# Substitutions in a minibinder against a single-stranded DNA-binding protein

A lone tryptophan sits among the strands and loops of the binding site on this target, the single-stranded DNA-binding protein of a Candidatus Competibacteraceae bacterium. The structures and binding changes described here were all predicted by computation, and none was measured.

Target sequence: MTMQISAHGRLGKAPREIPTKTGTTMCSASIAVSVPLSRGDDTDTQWFDILAFGRTAEQLLRHQAGDMVNVFGSVQINRWQSNGETKQNWQIVVEALLSARTTRPGKRKASQRTTQPEFDDALNF

Starting 82-residue minibinder: SLTMEYIIQIIRALLKGDEDRKGKWMAKFAMYVKNRRAREAGSFSEELLIEAVAAVEEVVEVLEGMSKDELEENAKELEANQ

A model of the two together, with the target as the first chain:
């Protein structure tokens, strides 16, 4: 991964905790970032799906829909074909998060899962 | 392949004892797995993400059971096949 991004935007839906076997906190969300267009004063909205891990995920879970955040992290772009149309989704794996809520002390969370899942699906690529 | 690259990077993090780097690469791998399974929608559903995370955790659990020498040998073999 070579592209790093700093993006300032508004959370779409409330952040969601993602269950893990190990009890490591993971959090998914989306952010809407306004970007200027090259003509006039027009703007567009670029959506990013974001995924956070560990302490950053704990920080993100304290937020609500509509909160303004700065997200720093690594970019992935998912592109696929649908009915002859190329579609894409911009995604950030969060490395750092800044907002009004990031100054509160973190809390440790209990493990969400203790069950071992089956080994095989990700390895069959 | 990208799967090989993600596994190589996780092995490198394990060899260095770098938990933050391990977590970052696990998150990247999980996002990739989710996307490959849900080709028509980049964030198709939360259930696909949950399943992808679980699958990546299983891979990492296997790698964590390996010795340093086994990890180095696997990384070398994967790099040779890229």
């Amino acid at each position: 991964m070579t592209m790093q991004i700093s993006a300032h935007g508004r959370l779409g839906k409330a952040p969601r905790e993602i269950p893990t076997k190990t009890g490591t906190t993971m959090c998914s969300a989306s952010i809407a970032v306004s970007v200027p267009l090259s003509r006039g004063d027009d703007t567009d909205t670029q959506w990013f799906d974001i995924l956070a891990f560990g302490r950053t995920a704990e920080q993100l879970l304290r937020h609500q829909a509509g909160d303004m955040v700065n997200v720093f992290g690594s970019v992935q772009i998912n592109r696929w074909q649908s009915n002859g149309e190329t579609k894409q989704n911009w995604q950030i794996v969060v490395e750092a998060l800044l907002s009004a809520r990031t100054t509160r002390p973190g809390k440790r969370k209990a493990s969400q899962r203790t069950t071992q899942p089956e080994f095989d699906d990700a390895l069959n690529f | 392949s990208l799967t090989m690259e993600y596994i190589i990077q996780i092995i490198r993090a394990l060899l260095k004892g770098d938990e933050d780097r391990k977590g970052k690469w696990m998150a990247k791998f999980a996002m990739y797995v989710k996307n490959r399974r849900a080709r028509e929608a980049g964030s198709f559903s939360e259930e696909l993400l949950i399943e992808a995370v679980a699958a990546v955790e299983e891979v990492v659990e296997v790698l964590e059971g390996m010795s340093k020498d086994e990890l180095e040998e696997n990384a070398k073999e994967l790099e040779a096949n890229q």

The binder initially laid helix 2 across the target's strands, while helix 3 met the loop running from R16 to T22. Each variant carried one substitution in the binder and was compared with the template, the best design up to that point.

## Variant 1: F44P

F44, in the binder loop between helices 2 and 3, had no lasting contact with the target. With proline there, predicted binding was essentially unchanged. P44 packed against target W80 and the binder shifted, but to no net advantage, so the template stayed.

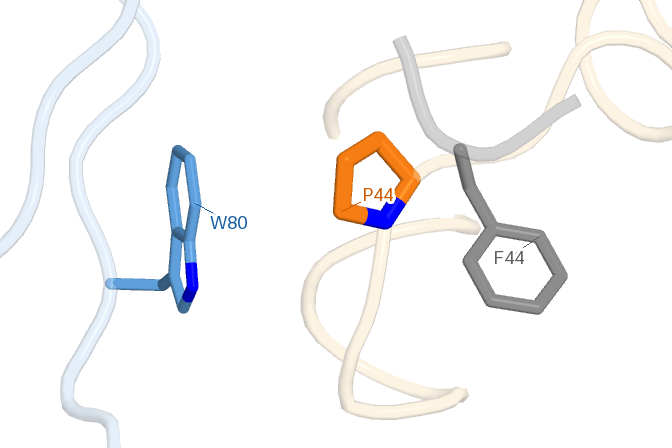
F44P beside target W80, with the old side chain gray, the new one orange and target residues blue. The close-ups each come from a single predicted structure, whose polar contacts are dashed; only those that persist from model to model count as bonds in the text.

## Variant 2: R39F

R39, on helix 2, only grazed target N78 and W80. The phenylalanine variant was a poorer predicted binder. It had no reliable placement on the target, and the arginine's faint contacts do little to explain why.

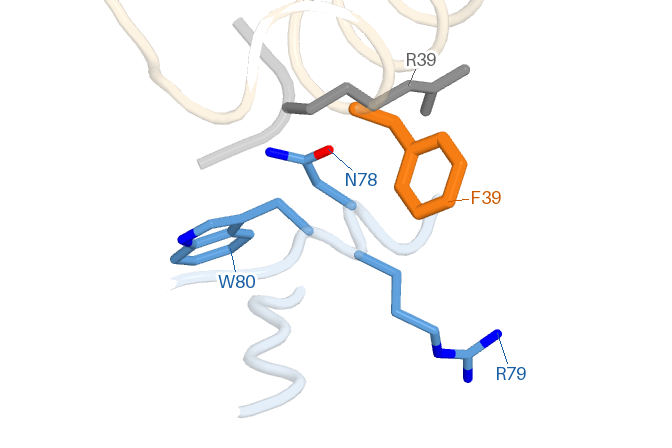
R39F with target N78, R79 and W80.

## Variant 3: N35H

N35, on helix 2, hydrogen-bonded to target N78 and Q91 and packed against N78. Histidine lowered predicted affinity. The binding mode became uncertain, perhaps because the ring was too bulky for the space between these polar residues.

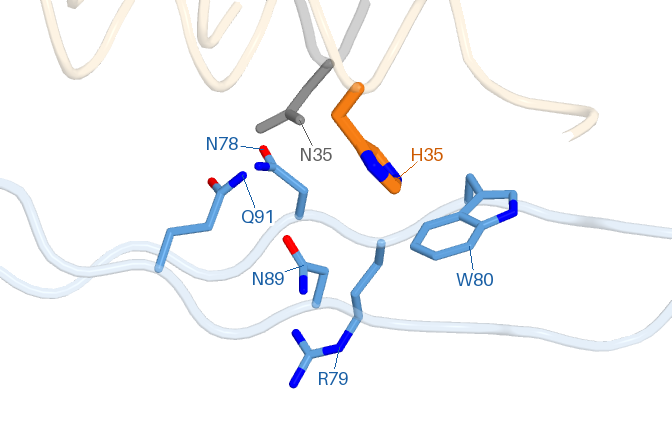
N35H with target residues including N78 and Q91.

## Variant 4: E57S

E57, on helix 3, lay against target T20 and K21, hydrogen-bonding to T22 and the K21 backbone. Serine greatly improved predicted binding, and this variant became the template.

S57 retained only packing on K21, but the binder moved. Its M26 now met target T22 and M26, and its R39 hydrogen-bonded to N78, while I50 left target P19. The long glutamate had probably held the binder away from a better overall fit, despite its own hydrogen bonds.

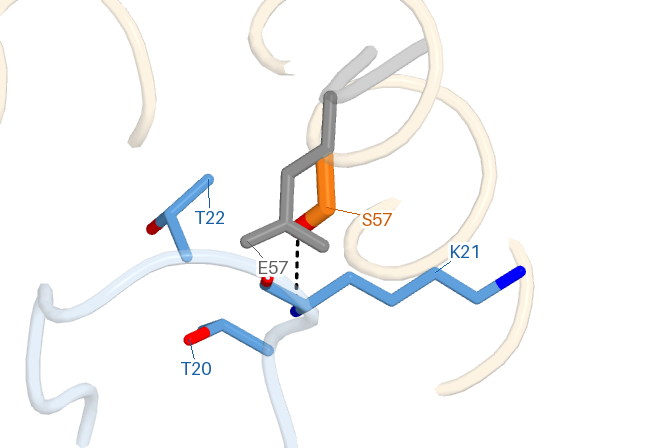
E57S with target T20, K21 and T22.

## Variant 5: E58D

E58, on helix 3, packed against target K21 and formed a salt bridge with it. Shortening it to aspartate left predicted affinity about level. D58 preserved both interactions, so either acid apparently could reach the flexible lysine. Elsewhere, binder E46 paired with target K13 and F44 lost contact with W80. The template retained E58.

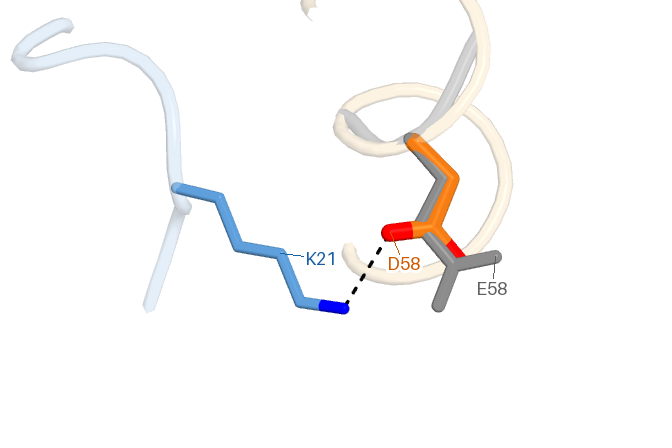
E58D beside target K21.

## Variant 6: A38V

A38, on helix 2, made no persistent target contact. The valine variant was predicted to bind more tightly and replaced the template.

V38 packed on target W80, suggesting that its branched nonpolar side chain reached a ring that alanine could not. Binder N35 also gained hydrogen bonds with Q76 and N78, and A27 met target M26 as V53 left it.

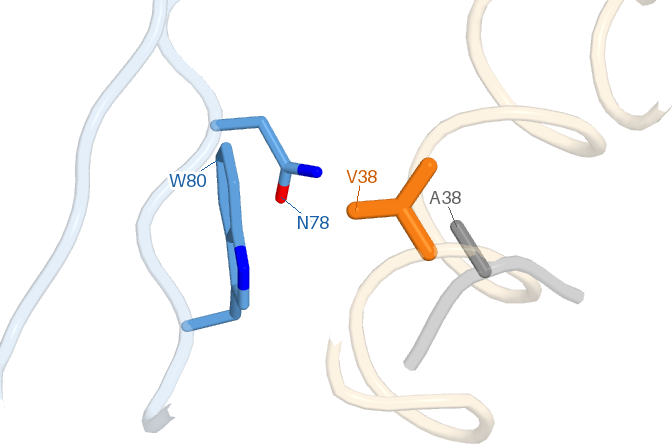
A38V with target N78 and W80.

## Variant 7: K22Y

K22, on helix 2, brushed target T22 and T24. Predicted affinity decreased sharply with tyrosine. The binder adopted a different orientation, with Y22 against target A100, outside the original site. The ring may have fitted poorly beside the threonines, although the lysine's marginal contacts leave the cause unclear.

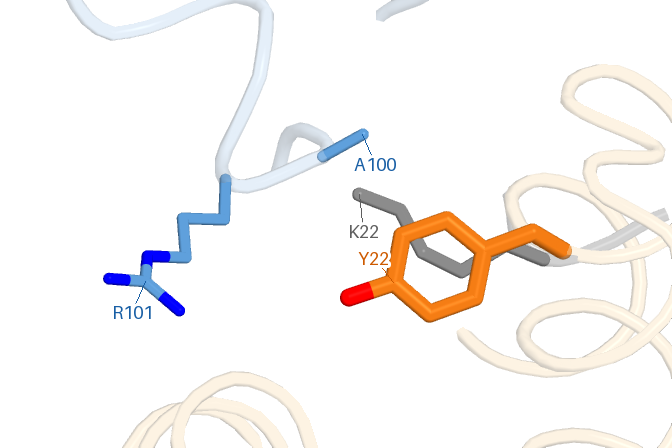
K22Y with target A100 and R101, the old binder superimposed on the new pose.

## Variant 8: N35Q

Binder N35 now hydrogen-bonded through its side chain to target Q76 and Q91, and through its backbone to N78, against which it also packed. Glutamine reduced predicted binding. Q35 kept only the packing, and binder R39 lost its contacts with N78 and R79. As with histidine, a larger side chain seemed to disturb this patch.

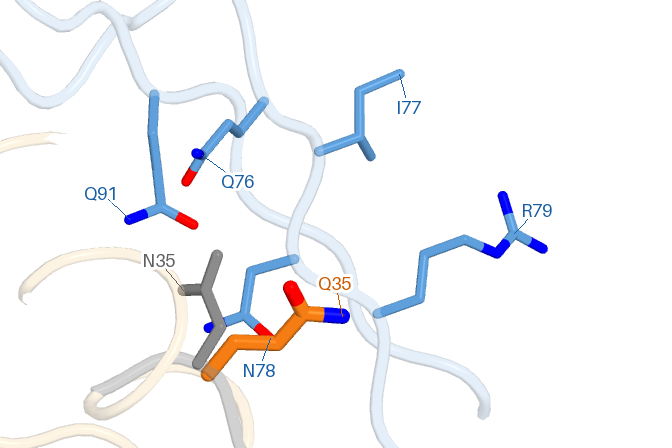
N35Q with target residues including Q76, N78 and Q91.

## Variant 9: F44P

In the template carrying S57 and V38, loop residue F44 made only glancing contact with target W80. Proline increased predicted affinity and was carried forward.

P44 packed on W80, and the backbone of binder G42 hydrogen-bonded to the same tryptophan. Since F44P had been neutral in the starting design, its benefit probably depended on the fit established by one or both earlier substitutions.

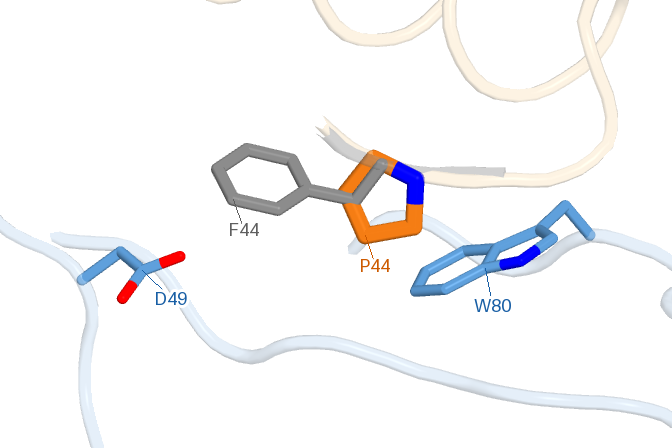
F44P with target D49 and W80.

## Variant 10: N35G

Binder N35 still bonded to target Q76, N78 and Q91. Removing its side chain made little difference to predicted binding, and the template was kept.

G35 scarcely reached N78, but binder A27 and M31 gained packing on V93, and the Y32 backbone bonded to Q76 as M31 left it. These adjustments may have offset the losses. Avoiding bulk here appeared to matter more than keeping asparagine's hydrogen bonds.

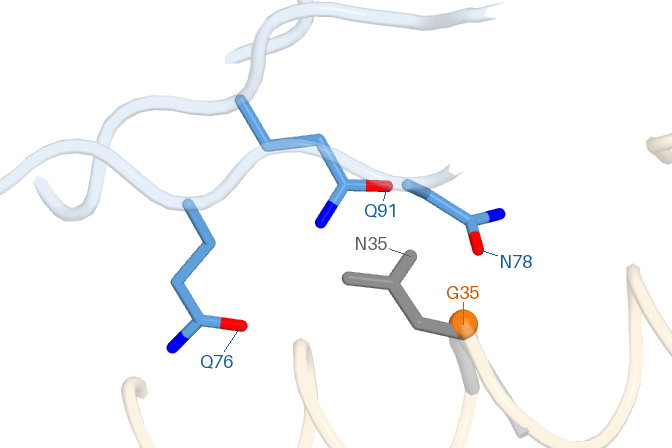
N35G with target Q76, N78 and Q91.

## Variant 11: M26Q

The binder's M26, on helix 2, rested against target T22, T24 and M26. With glutamine, the design was predicted to bind far more weakly. Q26 found no stable partner, and binder K28 and M31 both lost contact with Q76. Although similar in length to methionine, a polar amide probably suited this patch of methyl groups and sulfur poorly.

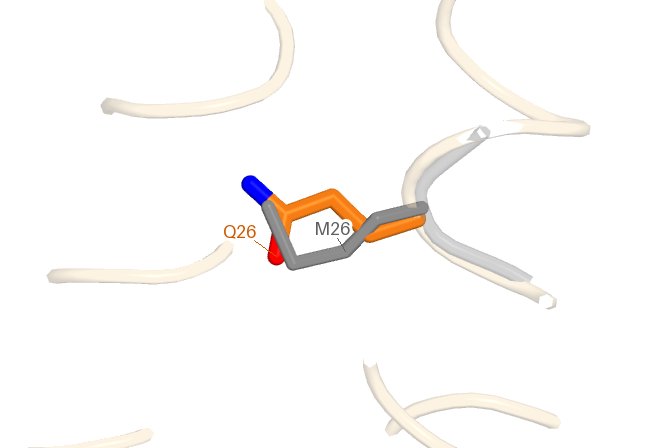
M26Q, with the old binder superimposed on the new pose and no target residue near enough to draw.

## Variant 12: K24Q

K24, on helix 2, packed against target F53 and E95. Predicted affinity was lower with glutamine. Q24 reached F53 but not E95; binder M26 also left T24, and S57 lost a hydrogen bond it had by then formed with the K21 backbone. Lysine's length and positive charge may both suit the acidic E95, although no salt bridge was modelled.

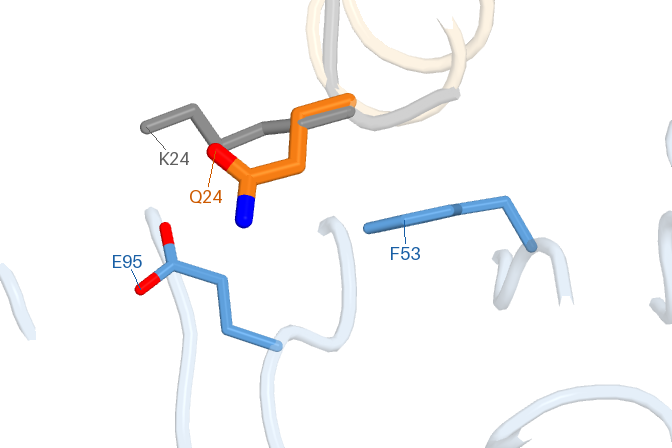
K24Q with target F53 and E95.

## Variant 13: P44A

Binder loop residue P44 lay against target W80. Alanine proved a comparable predicted binder and did not displace the template. A44 still packed on W80, while the backbone hydrogen bond from G42 moved to target S82, among other rearrangements. A compact side chain thus seemed sufficient, without proline's rigidity.

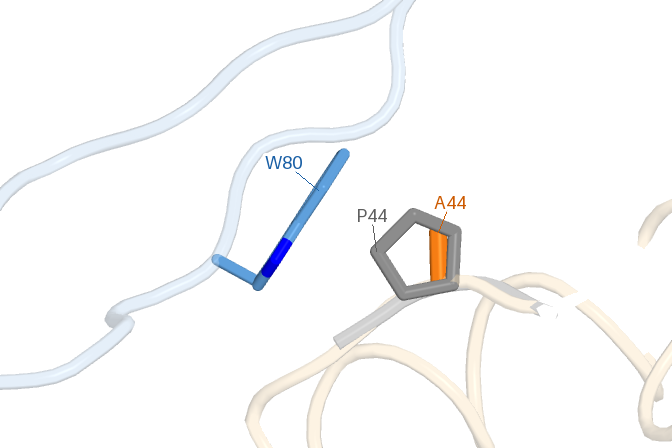
P44A beside target W80.

## Variant 14: S57W

Binder S57 packed against target T20 and K21 and hydrogen-bonded to the K21 backbone. Tryptophan reduced predicted binding severely. No dependable binding mode emerged. Together with the gain from shortening glutamate, this suggested that helix 3 needed a small residue to approach the target loop closely.

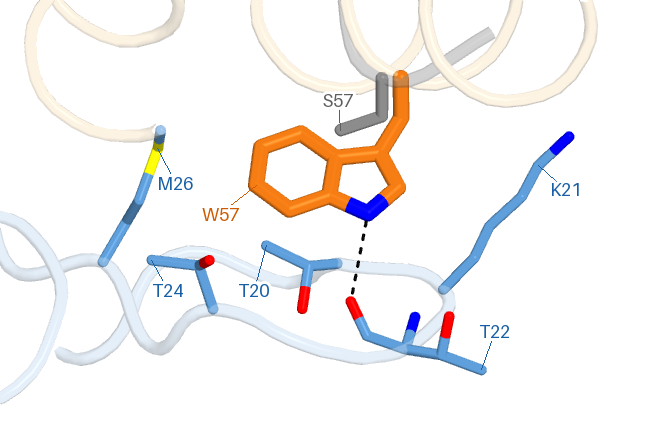
S57W with target residues including T20, K21 and T22.

## Variant 15: E58T

Binder E58 maintained its packing and salt bridge with target K21. Predicted affinity held roughly steady with threonine, so the template stayed. T58 hydrogen-bonded to K21 instead, implying that a neutral polar partner could serve about as well as an acid.

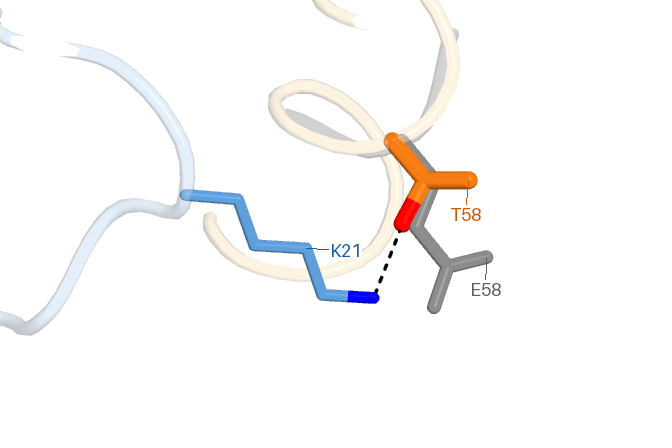
E58T beside target K21.

## Variant 16: E46I

E46, on helix 3, lay against target R16 in a salt bridge. The isoleucine variant was a much poorer predicted binder. Its position on the target was uncertain. Isoleucine cannot pair with arginine's charge, so the substitution probably removed an important anchor.

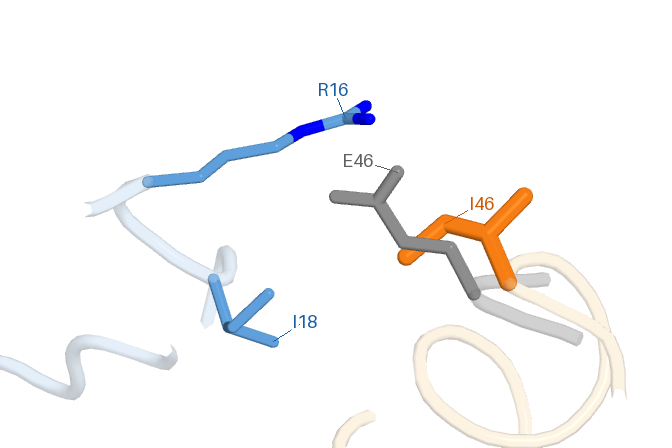
E46I with target R16 and I18, the variant superimposed on the earlier design's pose.

## Variant 17: K34L

K34, on helix 2, lightly touched target N89 and Q91. Leucine decreased predicted affinity. L34 only skimmed Q91, while binder K28 and N35 lost backbone hydrogen bonds to Q76 and N78, and R39 left R79. A nonpolar side chain may have offered little beside these amides while unsettling the helix's fit.

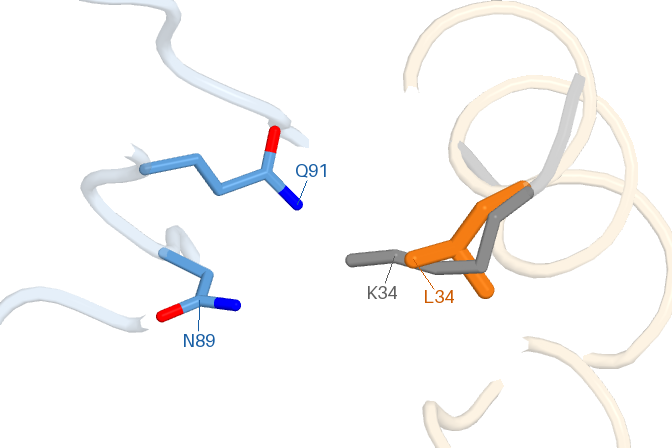
K34L with target N89 and Q91.

## Variant 18: I50V

I50, on helix 3, packed against target I18. Predicted binding was about the same with valine. V50 maintained the contact, suggesting that isoleucine's extra carbon was dispensable. The template kept I50.

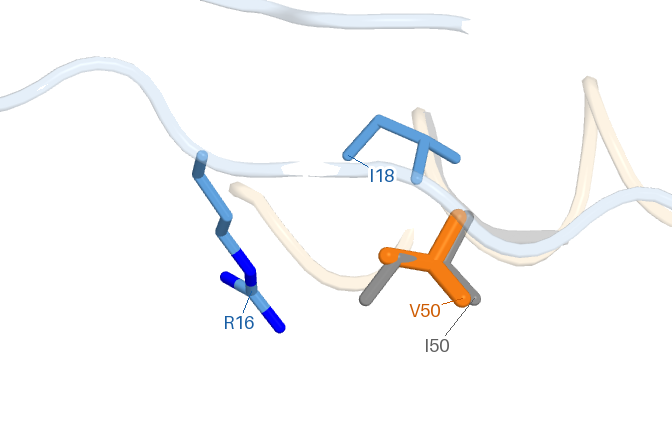
I50V with target R16 and I18.

## What the target wants from a binder

The best design combined E57S, A38V and F44P. Its predicted binding was greatly improved over the starting design, and its interface was modelled with confidence.

Final sequence: SLTMEYIIQIIRALLKGDEDRKGKWMAKFAMYVKNRRVREAGSPSEELLIEAVAAVSEVVEVLEGMSKDELEENAKELEANQ

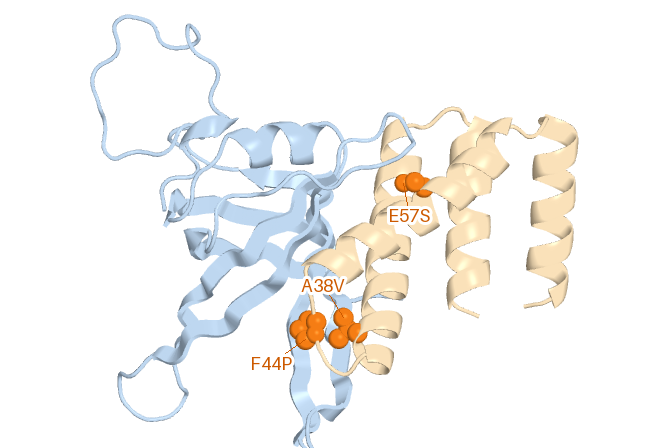
The final complex, with the target pale blue, the binder pale orange and side chains that differ from the start as orange spheres.

At the target's T20–T24 loop, the predictions favor a small residue such as serine at binder position 57 and a nonpolar methionine at 26. Around target W80, they favor compact nonpolar side chains: valine at 38, and proline or alanine at 44. Binder A27 and M31 cover target L51, while L49, I50 and V53 cover I18; of these, only position 50 was varied, and it accepted valine.

Among charged residues, the predictions favor binder E46 opposite target R16, and K24 beside F53 and E95. Position 58, facing target K21, accepts either acid or threonine. Position 35, amid target Q76, N78 and Q91, accommodates asparagine or glycine.

The predictions argue against bulk at binder positions 35 and 57, a polar amide at 26, and a hydrophobic replacement for E46. They also disfavor tyrosine at 22, leucine at 34 and phenylalanine at 39, even though the basic residues originally there seemed only lightly engaged.